# Fitting a minibinder to a NUDIX domain surface

This site on a NUDIX domain-containing protein from Actinomycetes poses a mixed chemical problem. A helical stretch rich in small residues offers backbone and little side-chain bulk, while hydrophobic and charged groups lie close together nearby. A binder has to cover the nonpolar surface without stranding the polar groups.

Target sequence: MEPSKHFGVYAVWRQDGRIVLVRKARGPYVGLLDLPGGSPEPGESELMTLRRELQEECGVELVRVVDSAVFEFQVDRDSFARSIDFTHSGVVSRVEVASDVVEDITAEDARGVVLATAADAGMFSPLVVEALRHFPDLAP

Starting 82-residue minibinder: KDKEPELNIVKLNIDGEIIEHPAYIRIKEDGTIEINLILEHKGDTIFIGITISEEAIEIRITVLTPKGRVTPYYYKYDLKNQ

Backbone model:
Amino acid sequence: MEPSKHFGVYAVWRQDGRIVLVRKARGPYVGLLDLPGGSPEPGESELMTLRRELQEECGVELVRVVDSAVFEFQVDRDSFARSIDFTHSGVVSRVEVASDVVEDITAEDARGVVLATAADAGMFSPLVVEALRHFPDLAP
Amino acid sequence: KDKEPELNIVKLNIDGEIIEHPAYIRIKEDGTIEINLILEHKGDTIFIGITISEEAIEIRITVLTPKGRVTPYYYKYDLKNQ
């Protein structure tokens, strides 16, 4: 199988005791709940990327980055248990945002925001699992 | 509106060891049953989700090892083609 790598910057925070996640439309985590974020576009700093992704995926303005963790992990199966050789790396940041998100509970398309708890744990992407290891006080 | 998930004790068999652990059980409006839990076992953190619908039983397990390796598992058992 052919190796692949992805670098991204991601945000984690709670709203009303829940973790703000997004449904994935594509990639190795398709169908799972994942952190909002993505890869820098040409010319973007990591902070610019994070601000853009939060606006695009969650409709919120980044106020500040509270803490950050660099991560790198290997994923050997996609969300349908097909064998892959995928390295996911990047930065996950605990953030504060200027407003609450609106949960999209009626649409299960790629861009739905979900306010998640431990009752959703089976749908957490590997990235969510990794972020909770770094920021265990954010665990639902 | 979906019901709030309820916490129940489940029994799991992990490598021959029986573990009793709380799990969240949610019954959706369409009758789909979701069972979710997060447990620690021998240093691993294991995220488990089971969805039971009229069409299938789906099982998702994500294992995070102490060394930071993340391994997802997914199993689907089609009920309409049995």

The binder meets the site mainly through its β-strands. Strands 2 and 3 face target Ala118 to Gly122, strands 4 and 5 reach target Val129, and strand 6 runs beside target Phe73 to Ala81.

All structures and outcomes here are computed predictions, untested by experiment. Each step changes one binder residue in the baseline, the best design so far.

## Step 1: Lysine in place of Arg69

Lysine in place of Arg69 is predicted to improve binding and enters the baseline. On strand 6, the arginine only grazes target Asp76, and lysine has no steady partner, so local contacts do not explain the gain. Elsewhere, binder Phe47 picks up target Ala121, and binder Val70 picks up target Val129.

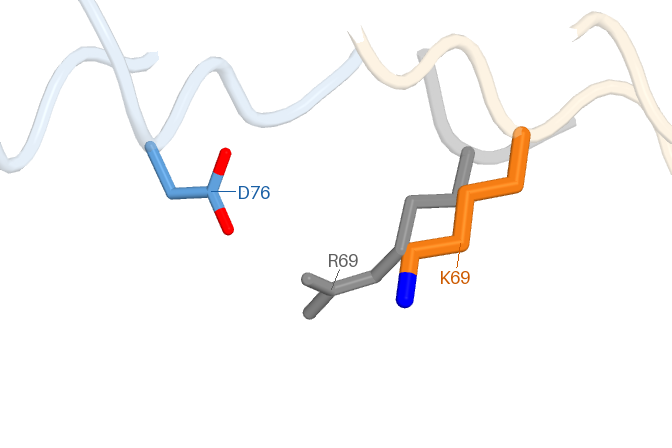
Lysine (orange) in place of Arg69 (gray), with target Asp76 (blue). These views use one predicted model apiece and draw its polar contacts as dashes; a bond that most other predictions lack is treated as absent in the text.

## Step 2: Methionine in place of Leu64

Computed binding goes down sharply with methionine in place of Leu64. Both side chains reach from strand 5 to target Val129 and Arg133, but binder Phe47 now loses target Ala121, and binder Arg60 loses target Gly122. The longer chain may disturb the wider fit.

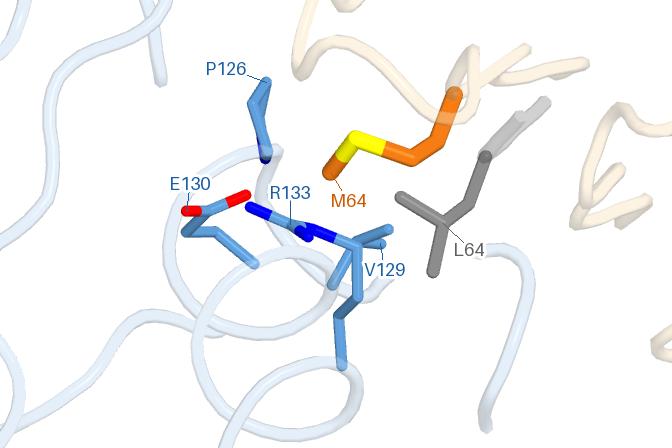
Methionine in place of Leu64, with target Val129 and Arg133.

## Step 3: Isoleucine in place of Arg26

Isoleucine in place of Arg26 is predicted to impair binding severely. The strand 2 arginine forms a salt bridge with target Asp120, which a hydrocarbon cannot supply. The variant has no reliable placement on the target, plausibly for that reason.

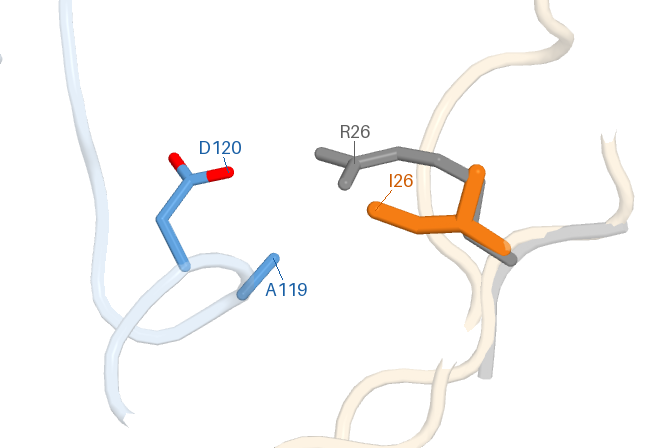
Isoleucine in place of Arg26, overlaid on the baseline pose, with target Ala119 and Asp120.

## Step 4: Serine in place of Ile38

With serine in place of Ile38, computed binding falls steeply. The strand 3 isoleucine covers target Ala118 and Ala121, whereas the variant's position is uncertain. Small, polar serine probably leaves those methyl groups uncovered.

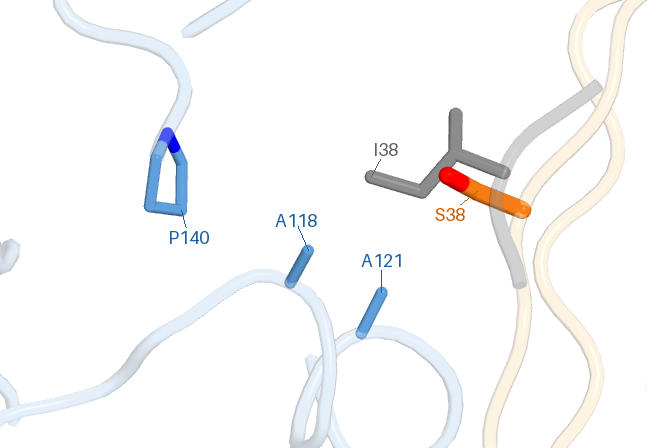
Serine in place of Ile38, with target Ala118 and Ala121.

## Step 5: Phenylalanine in place of Arg60

Phenylalanine in place of Arg60 greatly impairs predicted binding. From strand 5, arginine lies against target Leu32 and Gly122 and hydrogen-bonds to the backbone of target Ser79. A rigid ring offers neither that flexibility nor a donor, which may be why no dependable complex emerges.

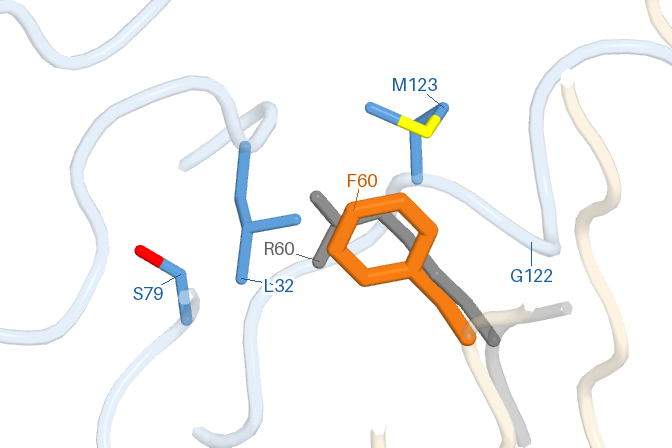
Phenylalanine in place of Arg60, with target Leu32, Ser79 and Gly122.

## Step 6: Methionine in place of Val70

Methionine in place of Val70 sends computed binding far down. Valine, on strand 6, rests against target Pro126 and Val129; methionine's contacts cannot be assigned reliably. A compact, β-branched residue may better suit both the strand and the available space.

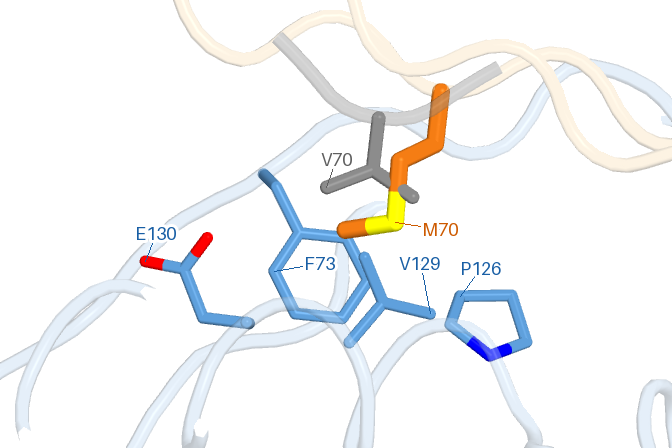
Methionine in place of Val70, with target Phe73, Pro126 and Val129.

## Step 7: Histidine in place of Gly68

Histidine in place of Gly68 is predicted to impair binding heavily. This strand 6 glycine just brushes target Glu130 and Arg133, and the variant finds no clear seat. Such light contacts explain little, though a ring could crowd the site or strain the backbone.

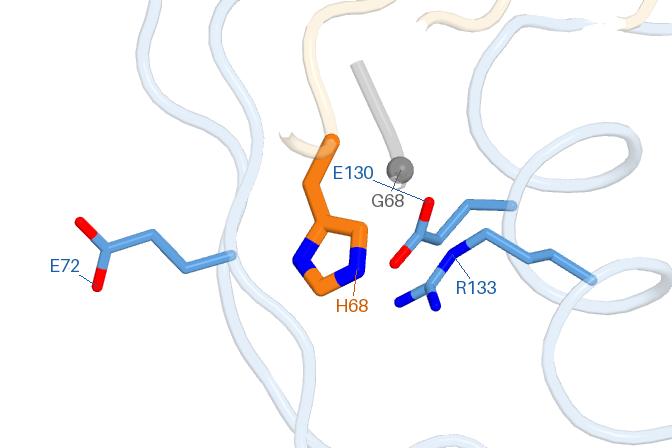
Histidine in place of Gly68, with target Glu72, Glu130 and Arg133.

## Step 8: Lysine in place of Arg26

With lysine in place of Arg26, computed binding goes down. The charge stays, yet the salt bridge to target Asp120 disappears, and binder Arg60 loses target Gly122. Lysine costs less than isoleucine, suggesting that charge helps but that arginine's reach and forked tip also matter.

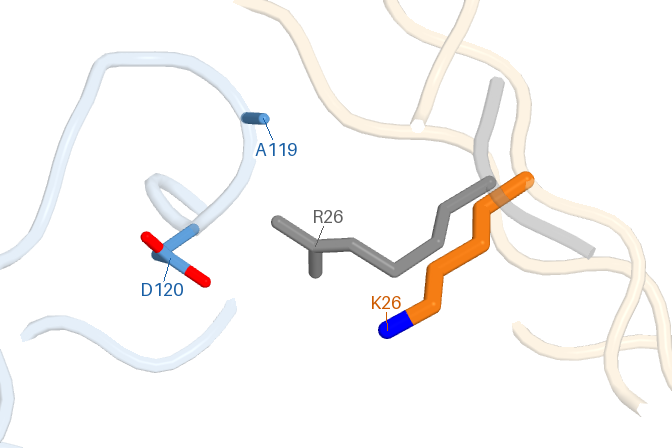
Lysine in place of Arg26, with target Ala119 and Asp120.

## Step 9: Glutamate in place of Tyr24

Glutamate in place of Tyr24 brings a large drop in predicted binding. The strand 2 tyrosine lies over target Ala118 and Ala119, and without it the arrangement is unresolved. A carboxylate is probably a poor cover for alanines, especially near acidic target Asp120.

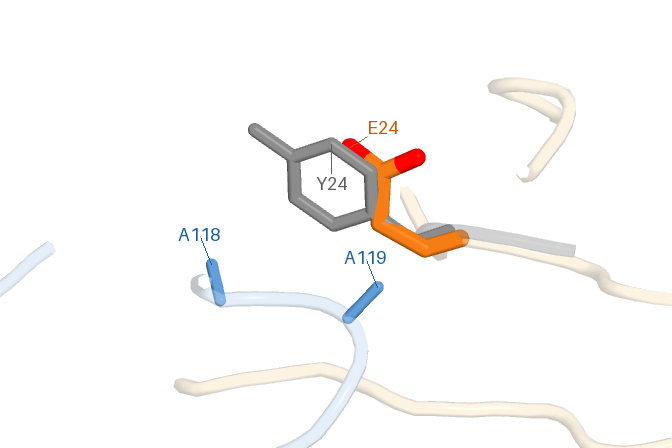
Glutamate in place of Tyr24, with target Ala118 and Ala119.

## Step 10: Glutamine in place of Gly49

Glutamine in place of Gly49 strongly impairs computed binding. The strand 4 glycine skims target Gly122, while the variant cannot be placed with confidence. Two facing glycines may allow a close approach that glutamine blocks.

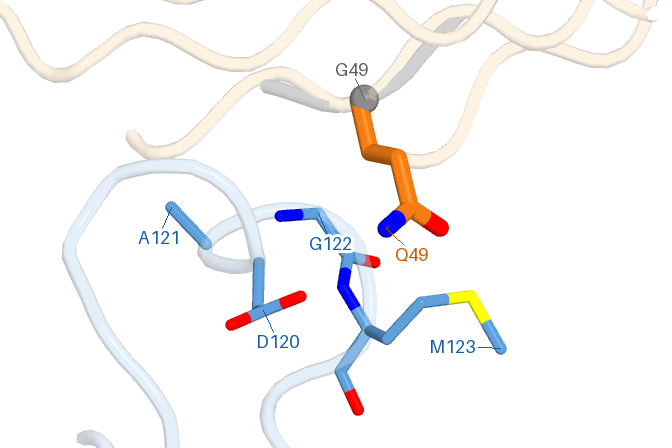
Glutamine in place of Gly49, overlaid on the baseline pose, with target Asp120 to Met123.

## Step 11: Phenylalanine in place of Asn36

With phenylalanine in place of Asn36, predicted binding plunges. The strand 3 asparagine hydrogen-bonds to the target backbone at Ala119 and Gly122 and sits against target Ala119 and Asp120. Exchanging its amide for a bulky ring likely explains why no trustworthy binding mode appears.

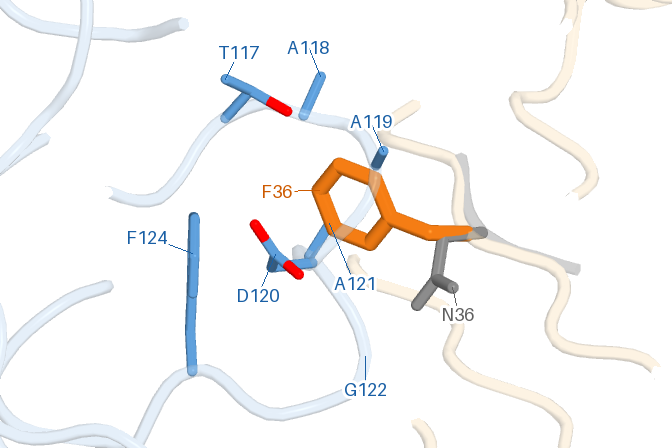
Phenylalanine in place of Asn36, overlaid on the baseline pose, with target Ala119, Asp120 and Gly122.

## Step 12: Methionine in place of Asn36

Methionine in place of Asn36 is also predicted to impair binding greatly, again leaving the complex ill-defined. Since a flexible nonpolar chain fails as the ring does, the missing hydrogen bonds to the target backbone are a likely common cause, although both replacements are also larger.

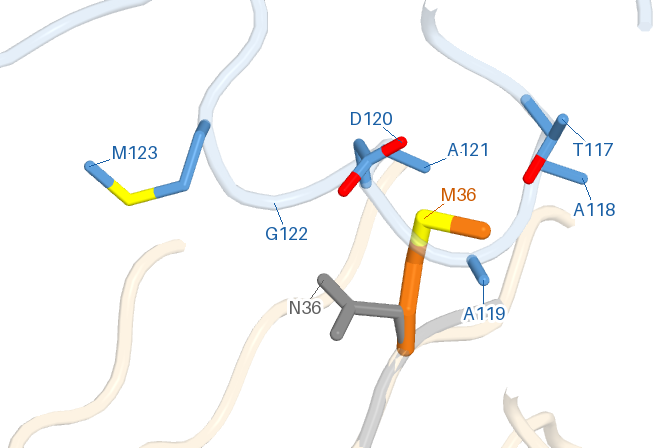
Methionine in place of Asn36, overlaid on the baseline pose, with target Ala119, Asp120 and Gly122.

## Step 13: Asparagine in place of Gly68

Asparagine in place of Gly68 lowers computed binding. It keeps the faint contacts with target Glu130 and Arg133 and adds equally faint ones with target Glu72, Phe73 and Gln74, while binder Arg60 loses target Gly122. The penalty is milder than with histidine, consistent with limited room.

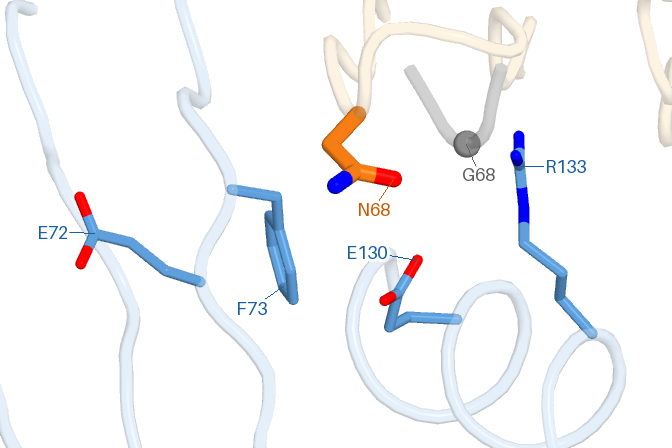
Asparagine in place of Gly68, with target Glu72, Phe73, Glu130 and Arg133.

## Step 14: Proline in place of Arg60

With proline in place of Arg60, computed binding goes down steeply, and the binder's orientation becomes doubtful. Proline lacks arginine's reach toward target Leu32 and Ser79, and its missing backbone NH may also disrupt strand 5.

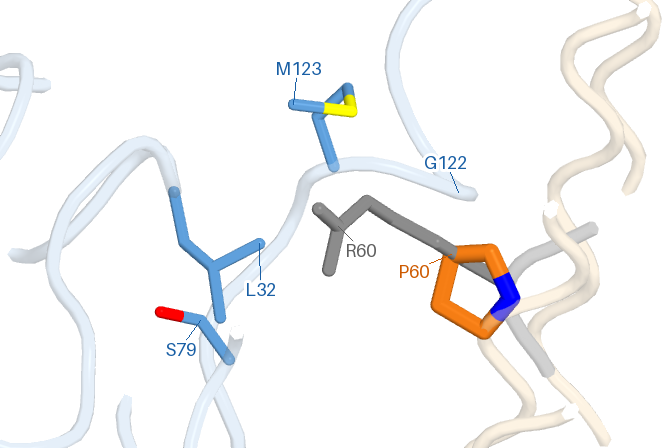
Proline in place of Arg60, with target Leu32, Ser79 and Gly122.

## Step 15: Alanine in place of Arg60

Alanine in place of Arg60 severely impairs predicted binding and yields no settled complex. A methyl group is unlikely to clash, so the loss suggests that arginine's contacts with target Leu32, Ser79 and Gly122 actively contribute.

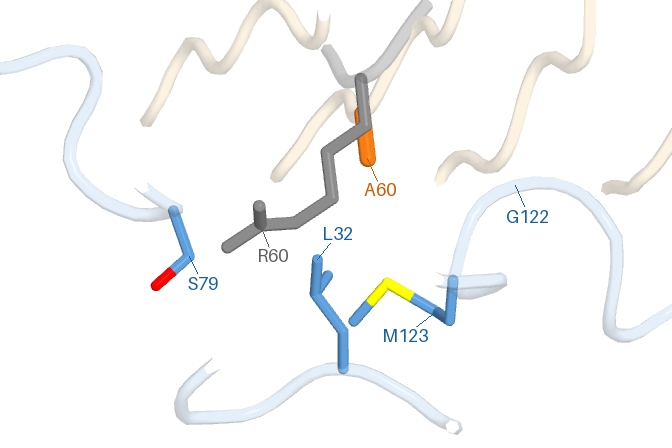
Alanine in place of Arg60, with target Leu32, Ser79 and Gly122.

## Step 16: Histidine in place of Arg60

Histidine in place of Arg60 drives computed binding far down, with no credible placement. Histidine can donate a hydrogen bond, but it is shorter and mostly neutral. Polarity alone seems insufficient to span target Leu32, Ser79 and Gly122.

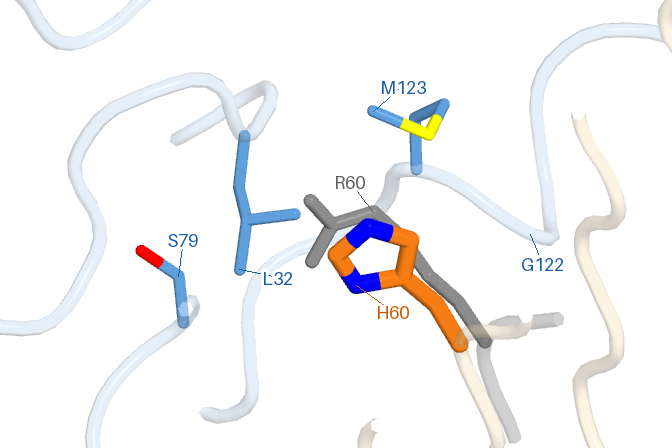
Histidine in place of Arg60, with target Leu32, Ser79 and Gly122.

## Step 17: Methionine in place of Phe47

Methionine in place of Phe47 is predicted to improve binding greatly and joins Lys69 in the baseline. On strand 4, phenylalanine contacts target Ala121, Phe124, Val129 and Leu132. Methionine meets target Gly122 and Val129, and the binder shifts.

Binder Asn36 now presses against target Gly122 and trades its hydrogen bond to the backbone of target Ala119 for one to that of Met123. Binder Arg60 gains target Met123 but loses its bond to target Ser79, and binder Ile38 leaves target Ala118. The gain may come from this reseating, which a flexible chain could permit more readily than a ring.

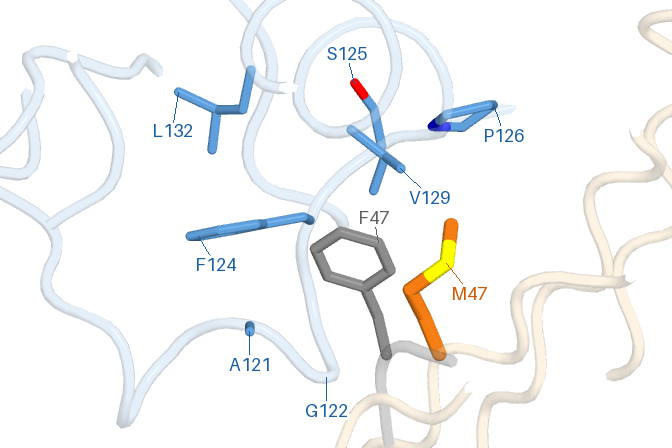
Methionine in place of Phe47, with target Ala121, Gly122, Phe124, Val129 and Leu132.

## Step 18: Methionine in place of Pro72

With methionine in place of Pro72, computed binding goes up, and the change is kept. The strand 6 proline touches target Val75 and Arg77; methionine reaches target Tyr29, Arg77, Asp78 and Ser79. Hydrogen bonds return from binder Asn36 and Arg60 to the target backbone at Ala119 and Ser79, respectively. Longer reach along the target's loops and a freer backbone may both help.

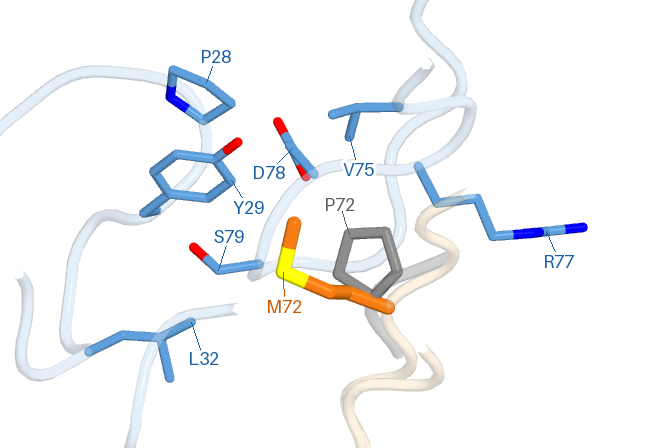
Methionine in place of Pro72, with target Tyr29, Val75 and Arg77 to Ser79.

## The resulting design

The best design carries Met47, Lys69 and Met72. Its predicted binding is far better than the starting design's, and its interface is modelled with confidence.

Final sequence: KDKEPELNIVKLNIDGEIIEHPAYIRIKEDGTIEINLILEHKGDTIMIGITISEEAIEIRITVLTPKGKVTMYYYKYDLKNQ

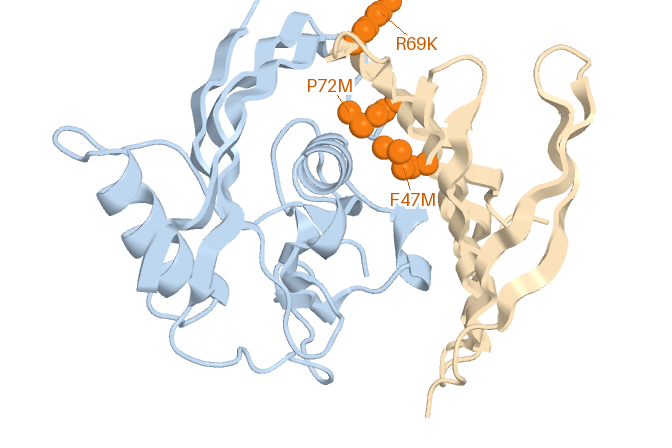
The final complex, with the target pale blue, the binder pale orange and the changed side chains as orange spheres.

## What this target wants

Around target Ala118 to Met123, the predictions favor close cover with precisely placed polar groups. On the binder, that means Tyr24 and Ile38 over the alanines, the Asn36 amide bonding to backbone, and tiny Gly49. They also favor two binder arginines: Arg26 for target Asp120, and Arg60 to span target Ser79 and Met123.

Near target Val129, the preferred binder residues are flexible Met47 and branched Leu64. Strand 6 does best with Gly68, Lys69, compact Val70 and long Met72. In the final model, binder Gly68 and Val70 both make backbone hydrogen bonds with target Gln74, Val70 makes another with target Asp76, and binder Lys69 forms a salt bridge with that aspartate.

The predictions disfavor enlarging the two glycines, replacing Arg26 or Arg60, putting nonpolar bulk at Asn36, or setting small polar or acidic side chains over the target's alanines. Methionine depends on its position: it raises computed binding at binder positions 47 and 72 but sharply lowers it at 64 and 70.